Interviewer: The target is a serine/threonine-protein phosphatase, with this sequence: MAQGVEIDKSKTITTDDGNKDLDKQIEQLQKGKCIAESQAKVLCRKVIEVLMEESNVQRINPPVIVCGDIHGQFYDLLELFKVGGEIPNFNYLFMGDLVNRGYHSAETFLYLLALKLRYPDRITLIRGNHESRQITQVQGLYDECIKKFGNVNIWRYCTEVFDNLPLSALIGDRLFCVHGGLSPSVNTLDQIRVIDRKQEVVLFFFWSL

The starting minibinder is: MTKDEKNEKFAKEFGEKLAERLKKRTEERGGSKEELAQILESLIVAFPRTSDEGEIVAKPMFTPEN

Folding the sequences together gives this model.
């Protein structure tokens, strides 16, 4: 496959074909139809690669719409985008607690992951206390996966993504955002005090509901 | 219109339109006014933006009122 050898362009798959497949997955999820297990596996793996390059304190340029607990309320999320504007035209920060309690956690999380992979600079996802193996086994996503897919493979792929989510965000070098209910290893008051005596930092604390 | 005026108009219209749409959804499923307020508060926390003077403005989009 050196220079000059070209498969007929009408038959050639390019990098644009990868985005085309992802765009179809996004459209399917928007219609309330979850993607196939094999697609979810690939999506989660690719998102982890993106997340591994992100900081535990992810810097975001305003303006940005800051969203709180979605908890599997997929159709309310869709209404939010219809009114607030679609990614990539608008910048969004999701403050965790995307899954559990509501009935569409798989659709919610996979949809946000698809948008993250497609437009990595236009959406930031930080980890809440519900993005864990323990809480998802008690409060929704695990049981939802069994009910909807007959197995827990999508749950397993999602939990690997959880482990790679950034922990916090800093908006405009001034607003430090961390999800309330983060693990005890995050000593938020002391960490917050250290972060910025030299910048005015307004803290958004979101406790779990 | 200035950047501050554009941003404030956006925030107001966004909040009003979202509340109206979710009110219809909540009423369609027999939900209460209190359920609607909880949904709105959980979905949208804030709209951080830079003022005309370069300051960061981040007041809440929705207030917790009945």
């Amino acid at each position: 496959m050196a220079q000059g050898v070209e498969i007929d362009k009408s038959k050639t798959i390019t990098t644009d074909d990868g985005n085309k497949d992802l765009d179809k997955q996004i459209e399917q999820l928007q219609k309330g139809k979850c993607i196939a297990e094999s697609q979810a596996k690939v999506l989660c793996r690719k998102v982890i690669e993106v997340l591994m390059e992100e900081s535990n304190v992810q810097r975001i340029n305003p303006p940005v719409i800051v969203c709180g607990d979605i908890h599997g309320q997929f159709y309310d999320l869709l209404e939010l985008f219809k009114v607030g504007g679609e990614i990539p035209n608008f910048n969004y920060l999701f403050m965790g607690d995307l899954v559990n309690r509501g009935y569409h956690s798989a659709e919610t999380f996979l949809y946000l992951l698809a948008l993250k992979l497609r437009y990595p600079d236009r959406i930031t996802l930080i980890r809440g206390n519900h993005e864990s193996r323990q809480i998802t086994q008690v409060q929704g996503l695990y049981d939802e996966c069994i009910k909807k897919f007959g197995n827990v493979n999508i749950w397993r792929y999602c939990t690997e993504v959880f482990d790679n989510l950034p922990l916090s965000a800093l908006i405009g070098d001034r607003l430090f955002c961390v999800h309330g209910g983060l693990s005890p290893s995050v000593n938020t008051l002391d960490q917050i005090r250290v972060i910025d005596r030299k910048q005015e930092v307004v803290l958004f604390f979101f406790w779990s509901l | 219109m200035t950047k501050d005026e554009k941003n404030e108009k956006f925030a107001k219209e966004f909040g009003e339109k979202l509340a109206e749409r979710l009110k219809k959804r909540t009423e369609e499923r027999g939900g209460s006014k209190e359920e609607l307020a909880q949904i709105l508060e959980s979905l949208i926390v804030a709209f951080p933006r830079t003022s005309d003077e370069g300051e960061i403005v981040a007041k809440p989009m929705f207030t917790p009122e009945n």

Designer: All structures and binding changes here are computed predictions, with no measurement to confirm them.

Interviewer: What does F14M+S42D do to the binder?

Designer: Computed binding goes up, making this the incumbent. In helix 1, methionine keeps phenylalanine's contacts with target I65, V83 and G84, so a flexible nonpolar chain seems to suit that patch. In helix 2, D42 keeps the backbone hydrogen bonds to target G68 and D69 and now rests against D69, despite their shared negative charge. These contacts don't explain the gain, and neither mutation can take the credit alone.

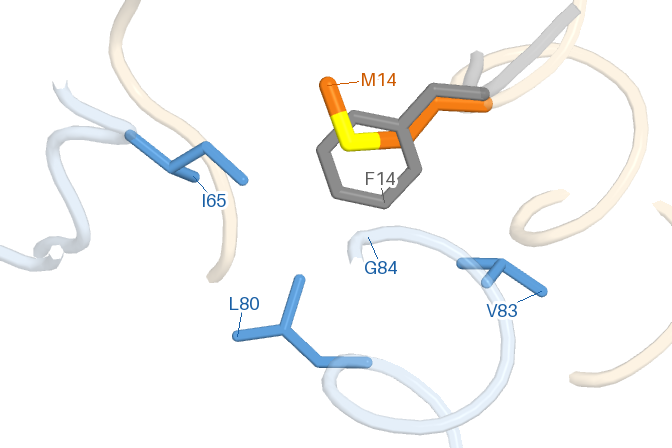
F14M, with the old side chain gray, the new one orange, and target I65, L80, V83 and G84 blue. Each close-up shows one of several predicted models, with close polar atoms joined by dashes; the discussion ignores those that don't recur across predictions.

Interviewer: Building on that, how does F10I+R21H+R25H fare?

Designer: It ranks far lower, and its placement on the target is uncertain. All three positions lie in helix 1. In the incumbent, F10 touches target I65, G84 and F90, while R21 and R25 form salt bridges with target E79 and D76, respectively. Histidine is shorter and mostly neutral, so it probably sacrifices both bridges, though losing the ring at 10 may also matter.

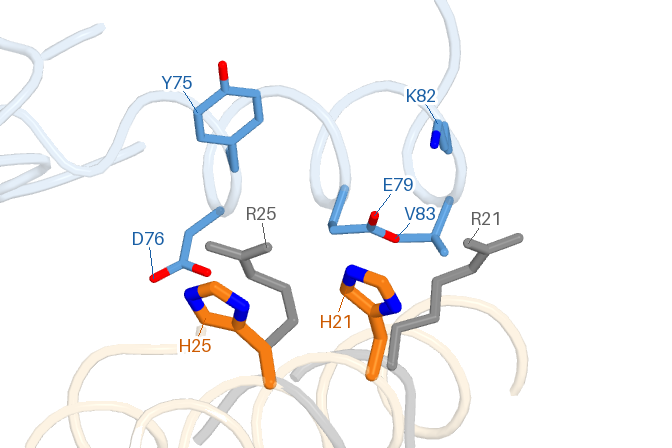
R21H+R25H overlaid on the incumbent's pose, beside target Y75, D76, E79, K82 and V83.

Interviewer: And L18V+R25E+D42E?

Designer: Computed binding goes down sharply, with no reliable bound structure. Binder L18, in helix 1, lies against target E79, L80 and V83, and valine may fall short of them. R25E would also put a negative charge beside target D76 and E79, where repulsion is plausible. Neither effect can be separated from that of D42E.

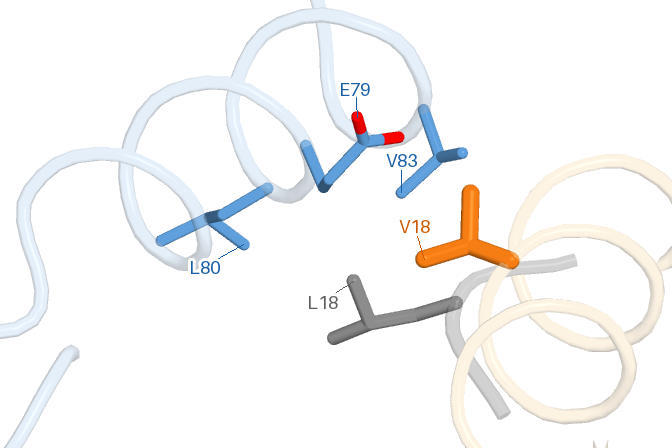
L18V superimposed on the incumbent's pose, with target E79, L80 and V83.

Interviewer: What comes of R25N+I39L?

Designer: This also ranks much lower, and the binder cannot be placed confidently. Its I39, in helix 2, only grazes target D76, whereas R25 pairs with that acid and leans on target Y75 and E79. I suspect the short, neutral asparagine, which has neither arginine's reach nor its charge.

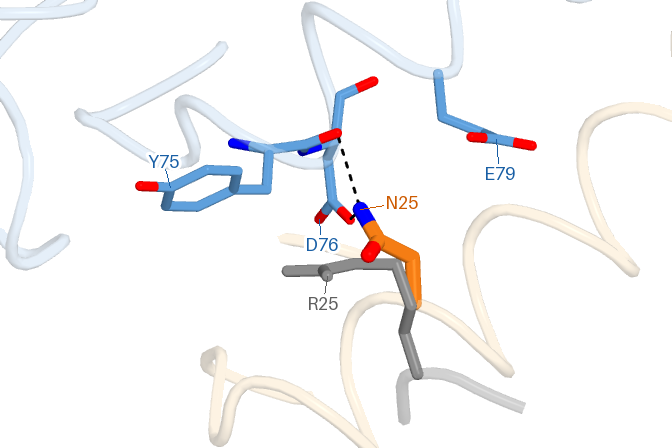
R25N beside target Y75, D76 and E79.

Interviewer: How about L18I+D42Y+A46W?

Designer: Computed binding drops a long way, leaving no trustworthy pose. In the incumbent, D42 and strand 1's A46 hold their backbones against the target's, at G68 and D69 and at V66, respectively. Large rings might crowd those close approaches, and isoleucine changes the shape offered to target L80 and V83. Any of the three could be responsible.

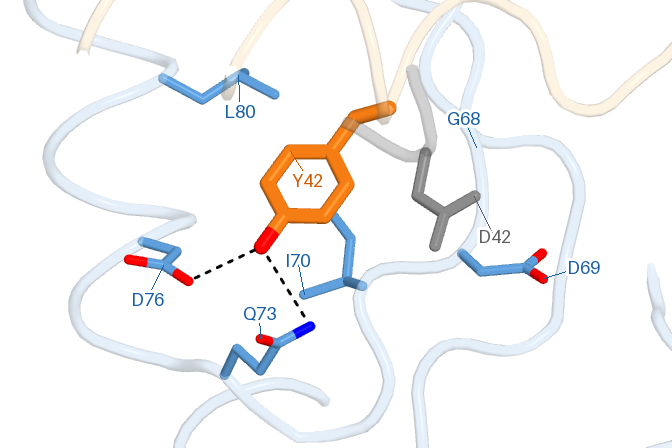
D42Y among target G68, D69, I70, Q73, D76 and L80.

Interviewer: Where does F10W+P48L land?

Designer: It ranks lower. W10 still touches target G84 but loses I65 and F90. In strand 1, L48 keeps the backbone hydrogen bond to target V64 but gives up proline's packing against V64 and L175, and neighbouring binder F47 loses target V64 and I65. Both replacements are larger yet touch less, which suggests a poorer fit.

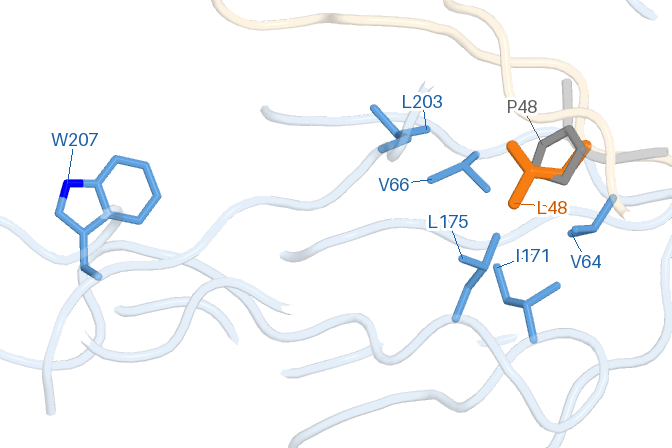
P48L with target V64, V66, I171, L175, L203 and W207.

Interviewer: What happens with L22K+F47V?

Designer: Computed binding goes down steeply, and the bound arrangement is unclear. Binder L22, in helix 1, sits against target D76 and E79, so lysine might look attractive there. But F47, in strand 1, covers target P63, V64 and I65, a nonpolar stretch that valine may be too small to span. Lost packing at either site could outweigh any new attraction.

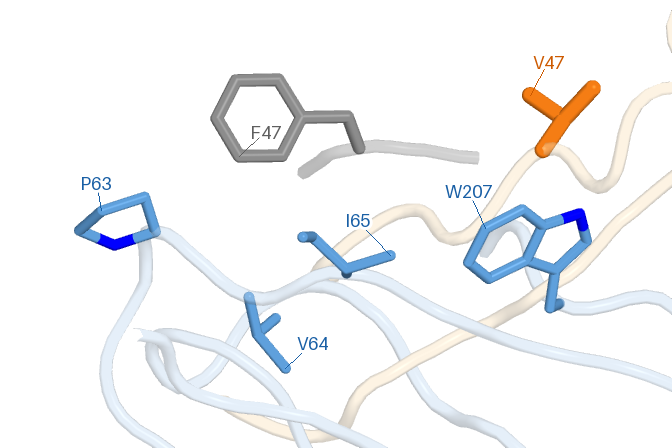
F47V laid over the incumbent's pose, near target P63, V64, I65 and W207.

Interviewer: And I44A+F47Y?

Designer: That design ranks higher and becomes the incumbent. Tyrosine keeps an aromatic ring on target P63, V64 and I65. In the binder's loop, alanine gives up isoleucine's contact with target L80 and merely brushes V66, while binder V45 now reaches L80. The smaller residue may let the loop settle differently, but the gain belongs to the pair.

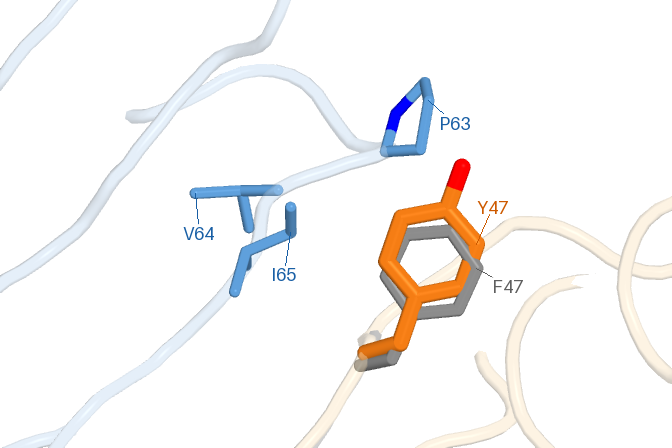
F47Y against target P63, V64 and I65.

Interviewer: With those carried forward, what does L43M+A46N do?

Designer: It ranks far lower. M43, in helix 2, keeps leucine's contacts with target G68 and I70 and adds L80, but the binder shifts. Strand 1 loses its backbone hydrogen bonds from position 46 to target V66 and from P48 to target V64, and binder F10 leaves target F90. The loosened strand probably explains the loss, though I can't pin it on either mutation.

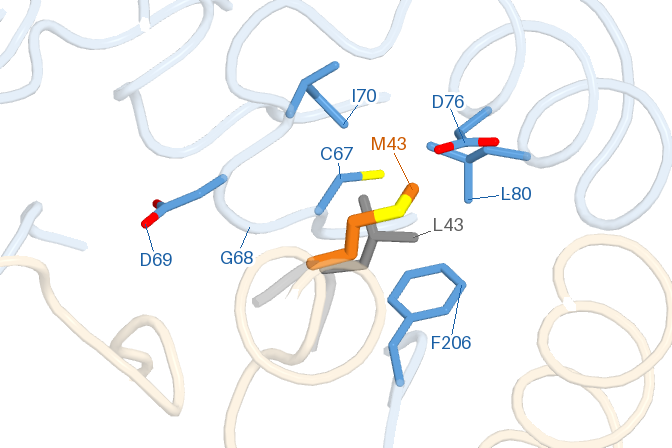
L43M surrounded by target C67, G68, D69, I70, D76, L80 and F206.

Interviewer: What is the result for A44L+Y47L?

Designer: Computed binding falls heavily, and no dependable pose emerges. Leucine at 47 removes the flat ring lying across target P63, V64 and I65, so being nonpolar may not suffice there. Leucine at 44 could also disturb the loop, although the starting design accommodates the equally large isoleucine.

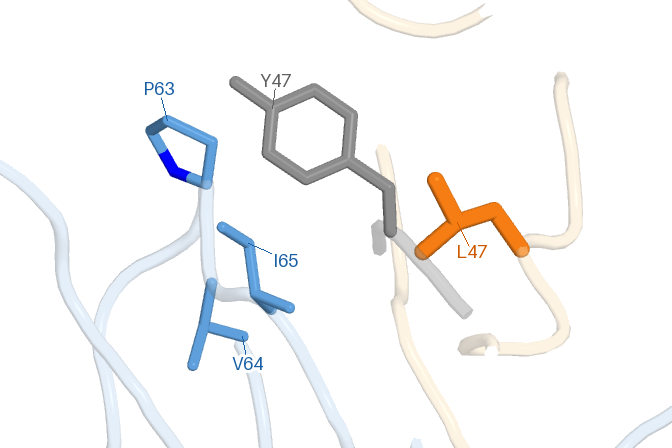
Y47L overlaid on the incumbent's pose, with target P63, V64 and I65.

Interviewer: How does R25H+Y47F+I56T compare?

Designer: It ranks much lower, with its position on the target unresolved. Y47F only restores the starting ring, so I suspect the others more. R25H probably breaks the salt bridge to target D76, and I56T puts a smaller, polar residue in strand 2, where isoleucine rests against target R174.

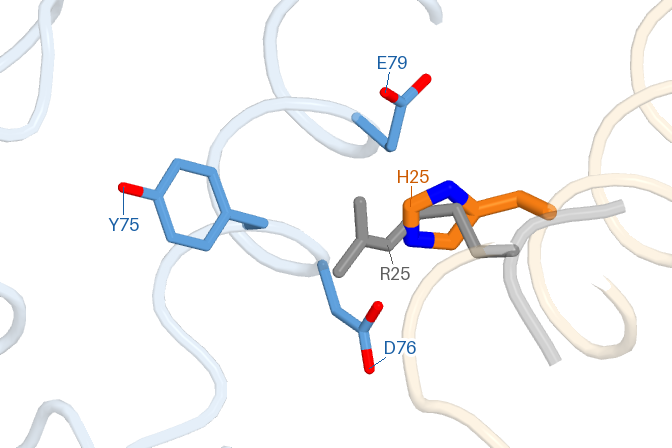
R25H superimposed on the incumbent's pose, near target Y75, D76 and E79.

Interviewer: What about D42G+E55A?

Designer: Computed binding goes far down, and the complex is too uncertain to read. Removing binder D42's charge next to target D69 might seem helpful, but glycine's flexibility could unsettle helix 2 and its backbone bond to D69. Binder E55, in strand 2, has only marginal contact with target R174, though alanine would remove any longer-range attraction to it.

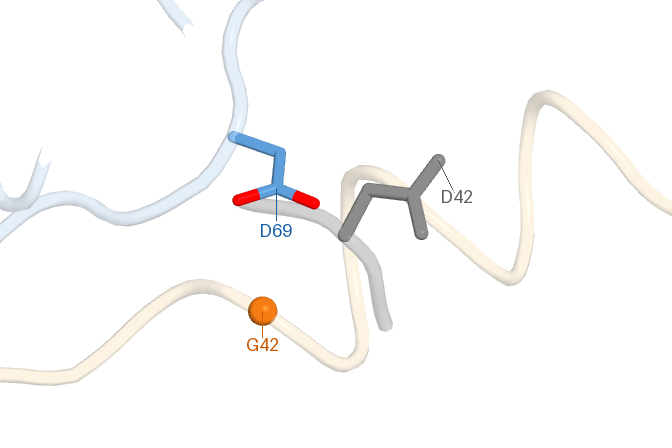
D42G laid over the incumbent's pose, beside target D69.

Interviewer: And G54Y+I56E?

Designer: This pair ranks far lower and has no convincing placement. Both positions are in strand 2, where G54 skims target R174 and I56 presses against it. Glutamate could in principle pair with that arginine, but isoleucine's nonpolar surface may be what matters. Replacing glycine with tyrosine might also strain the binder's backbone.

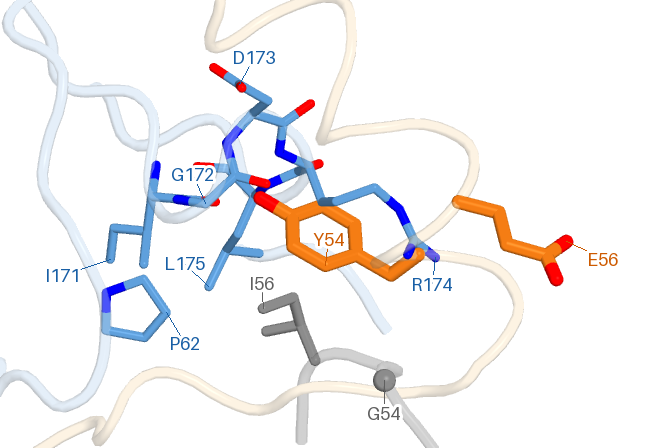
G54Y+I56E overlaid on the incumbent's pose, with target P62, I171, G172, D173, R174 and L175.

Interviewer: What does A44L+A46E give?

Designer: A large fall in computed binding, without a reliable pose. Binder A44 lies just within reach of target V66, and A46 hydrogen-bonds to that residue's backbone. A reshaped loop, or a charge brought against this largely nonpolar surface, could disrupt the pairing.

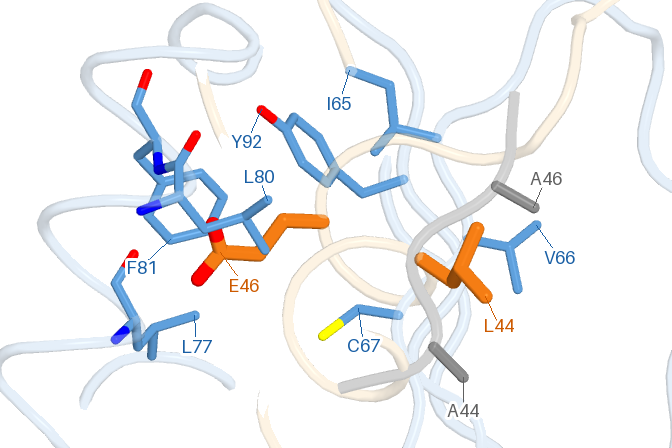
A44L+A46E superimposed on the incumbent's pose, near target I65, V66, C67, L77, L80, F81 and Y92.

Interviewer: How does L43M+P48V+R49F do?

Designer: Computed binding goes up, and all three mutations join the incumbent. M43 keeps the backbone bond to target G68 and trades I70 for C67 and L80, so methionine is acceptable here despite the earlier L43M+A46N result. V48 retains the backbone bond to target V64 and nestles against V64, I171 and L175, though it leaves V66. Compact, strand-favoring valine may fit better than the longer leucine. Next along strand 1, F49 hardly touches target P62 and P63, like the arginine before it. Each mutation's share is unknown.

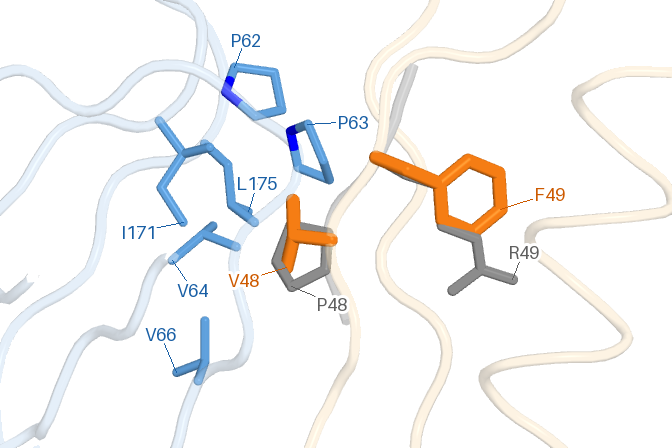
P48V+R49F with target P62, P63, V64, V66, I171 and L175.

Interviewer: From there, what about K17E+A46N?

Designer: It ranks about the same, so the incumbent stays. In helix 1, E17 touches target V83 as lysine does. N46 keeps the backbone bond to target V66, so asparagine need not dislodge the strand, and the earlier loss seems to depend on context. Binder F10 loses some packing while R21 and L22 gain some, perhaps balancing out.

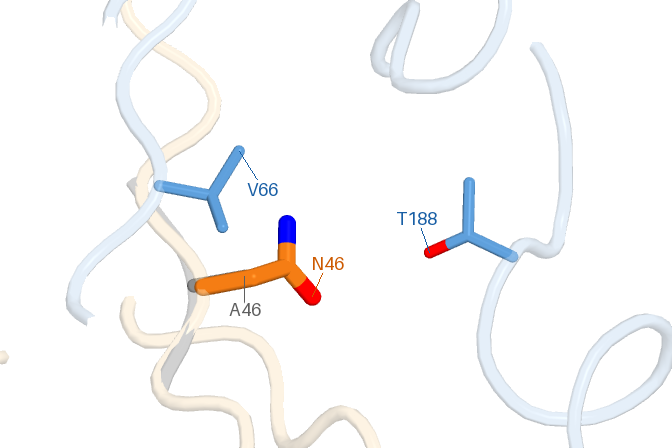
A46N near target V66 and T188, with the earlier binder laid onto the new pose.

Interviewer: And E8D+K17E?

Designer: Computed binding is essentially unchanged, and neither mutation is kept. Position 8, in helix 1, makes no lasting target contact with either acid. Position 17 still touches target V83 after the charge reversal, suggesting that the contact relies on the side chain's carbon stem.

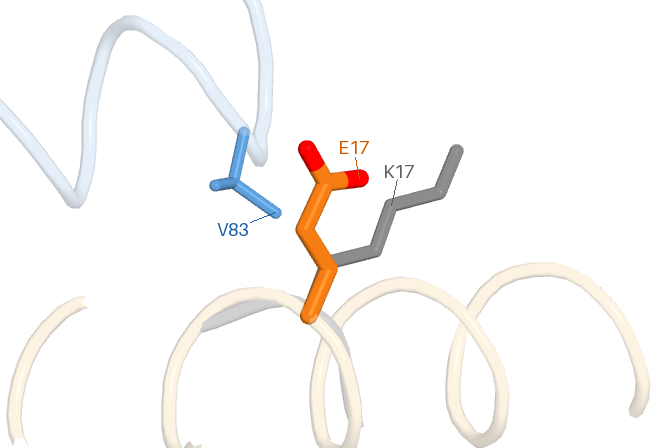
K17E beside target V83.

Interviewer: Which design comes out best overall?

Designer: The one carrying F14M+S42D+L43M+I44A+F47Y+P48V+R49F. It ranks far higher than the start, and its interface is predicted with confidence.

Its sequence is: MTKDEKNEKFAKEMGEKLAERLKKRTEERGGSKEELAQILEDMAVAYVFTSDEGEIVAKPMFTPEN

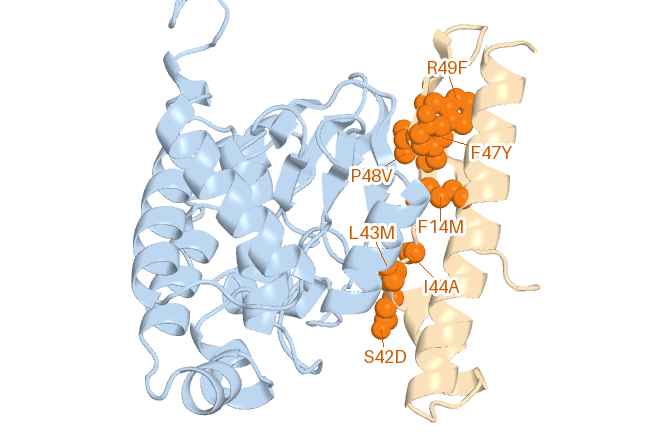
The whole final complex, with the target pale blue, the binder pale orange, and side chains that differ from the start as orange spheres.

Interviewer: So what does this target want from a binder?

Designer: The predictions favor a helix with nonpolar residues at binder positions 10, 14 and 18, covering target I65, L80, V83 and F90. Beside them, arginines at 21 and 25 meet target E79 and D76. Every design replacing R25 ranks far lower, although each carries other mutations too. Position 17 accepts either charge.

They also favor backbone pairing from binder 42, 43, 46 and 48 to target D69, G68, V66 and V64. Around those bonds, the best design has methionine at 43 and valine at 45 on target L80, alanine at 44, an aromatic ring at 47 over target P63 and I65, and branched nonpolar residues at 48 and 56 against target L175.

The changes to avoid are inferred from combined mutations: shortening the arginines, replacing F10 or L18, losing the ring at 47, making 56 polar, or placing glycine at 42, leucine at 44, or tryptophan or glutamate at 46. Extra bulk or a seemingly complementary charge is no guarantee of better predicted binding, so preserve the close fit and the backbone pairing first.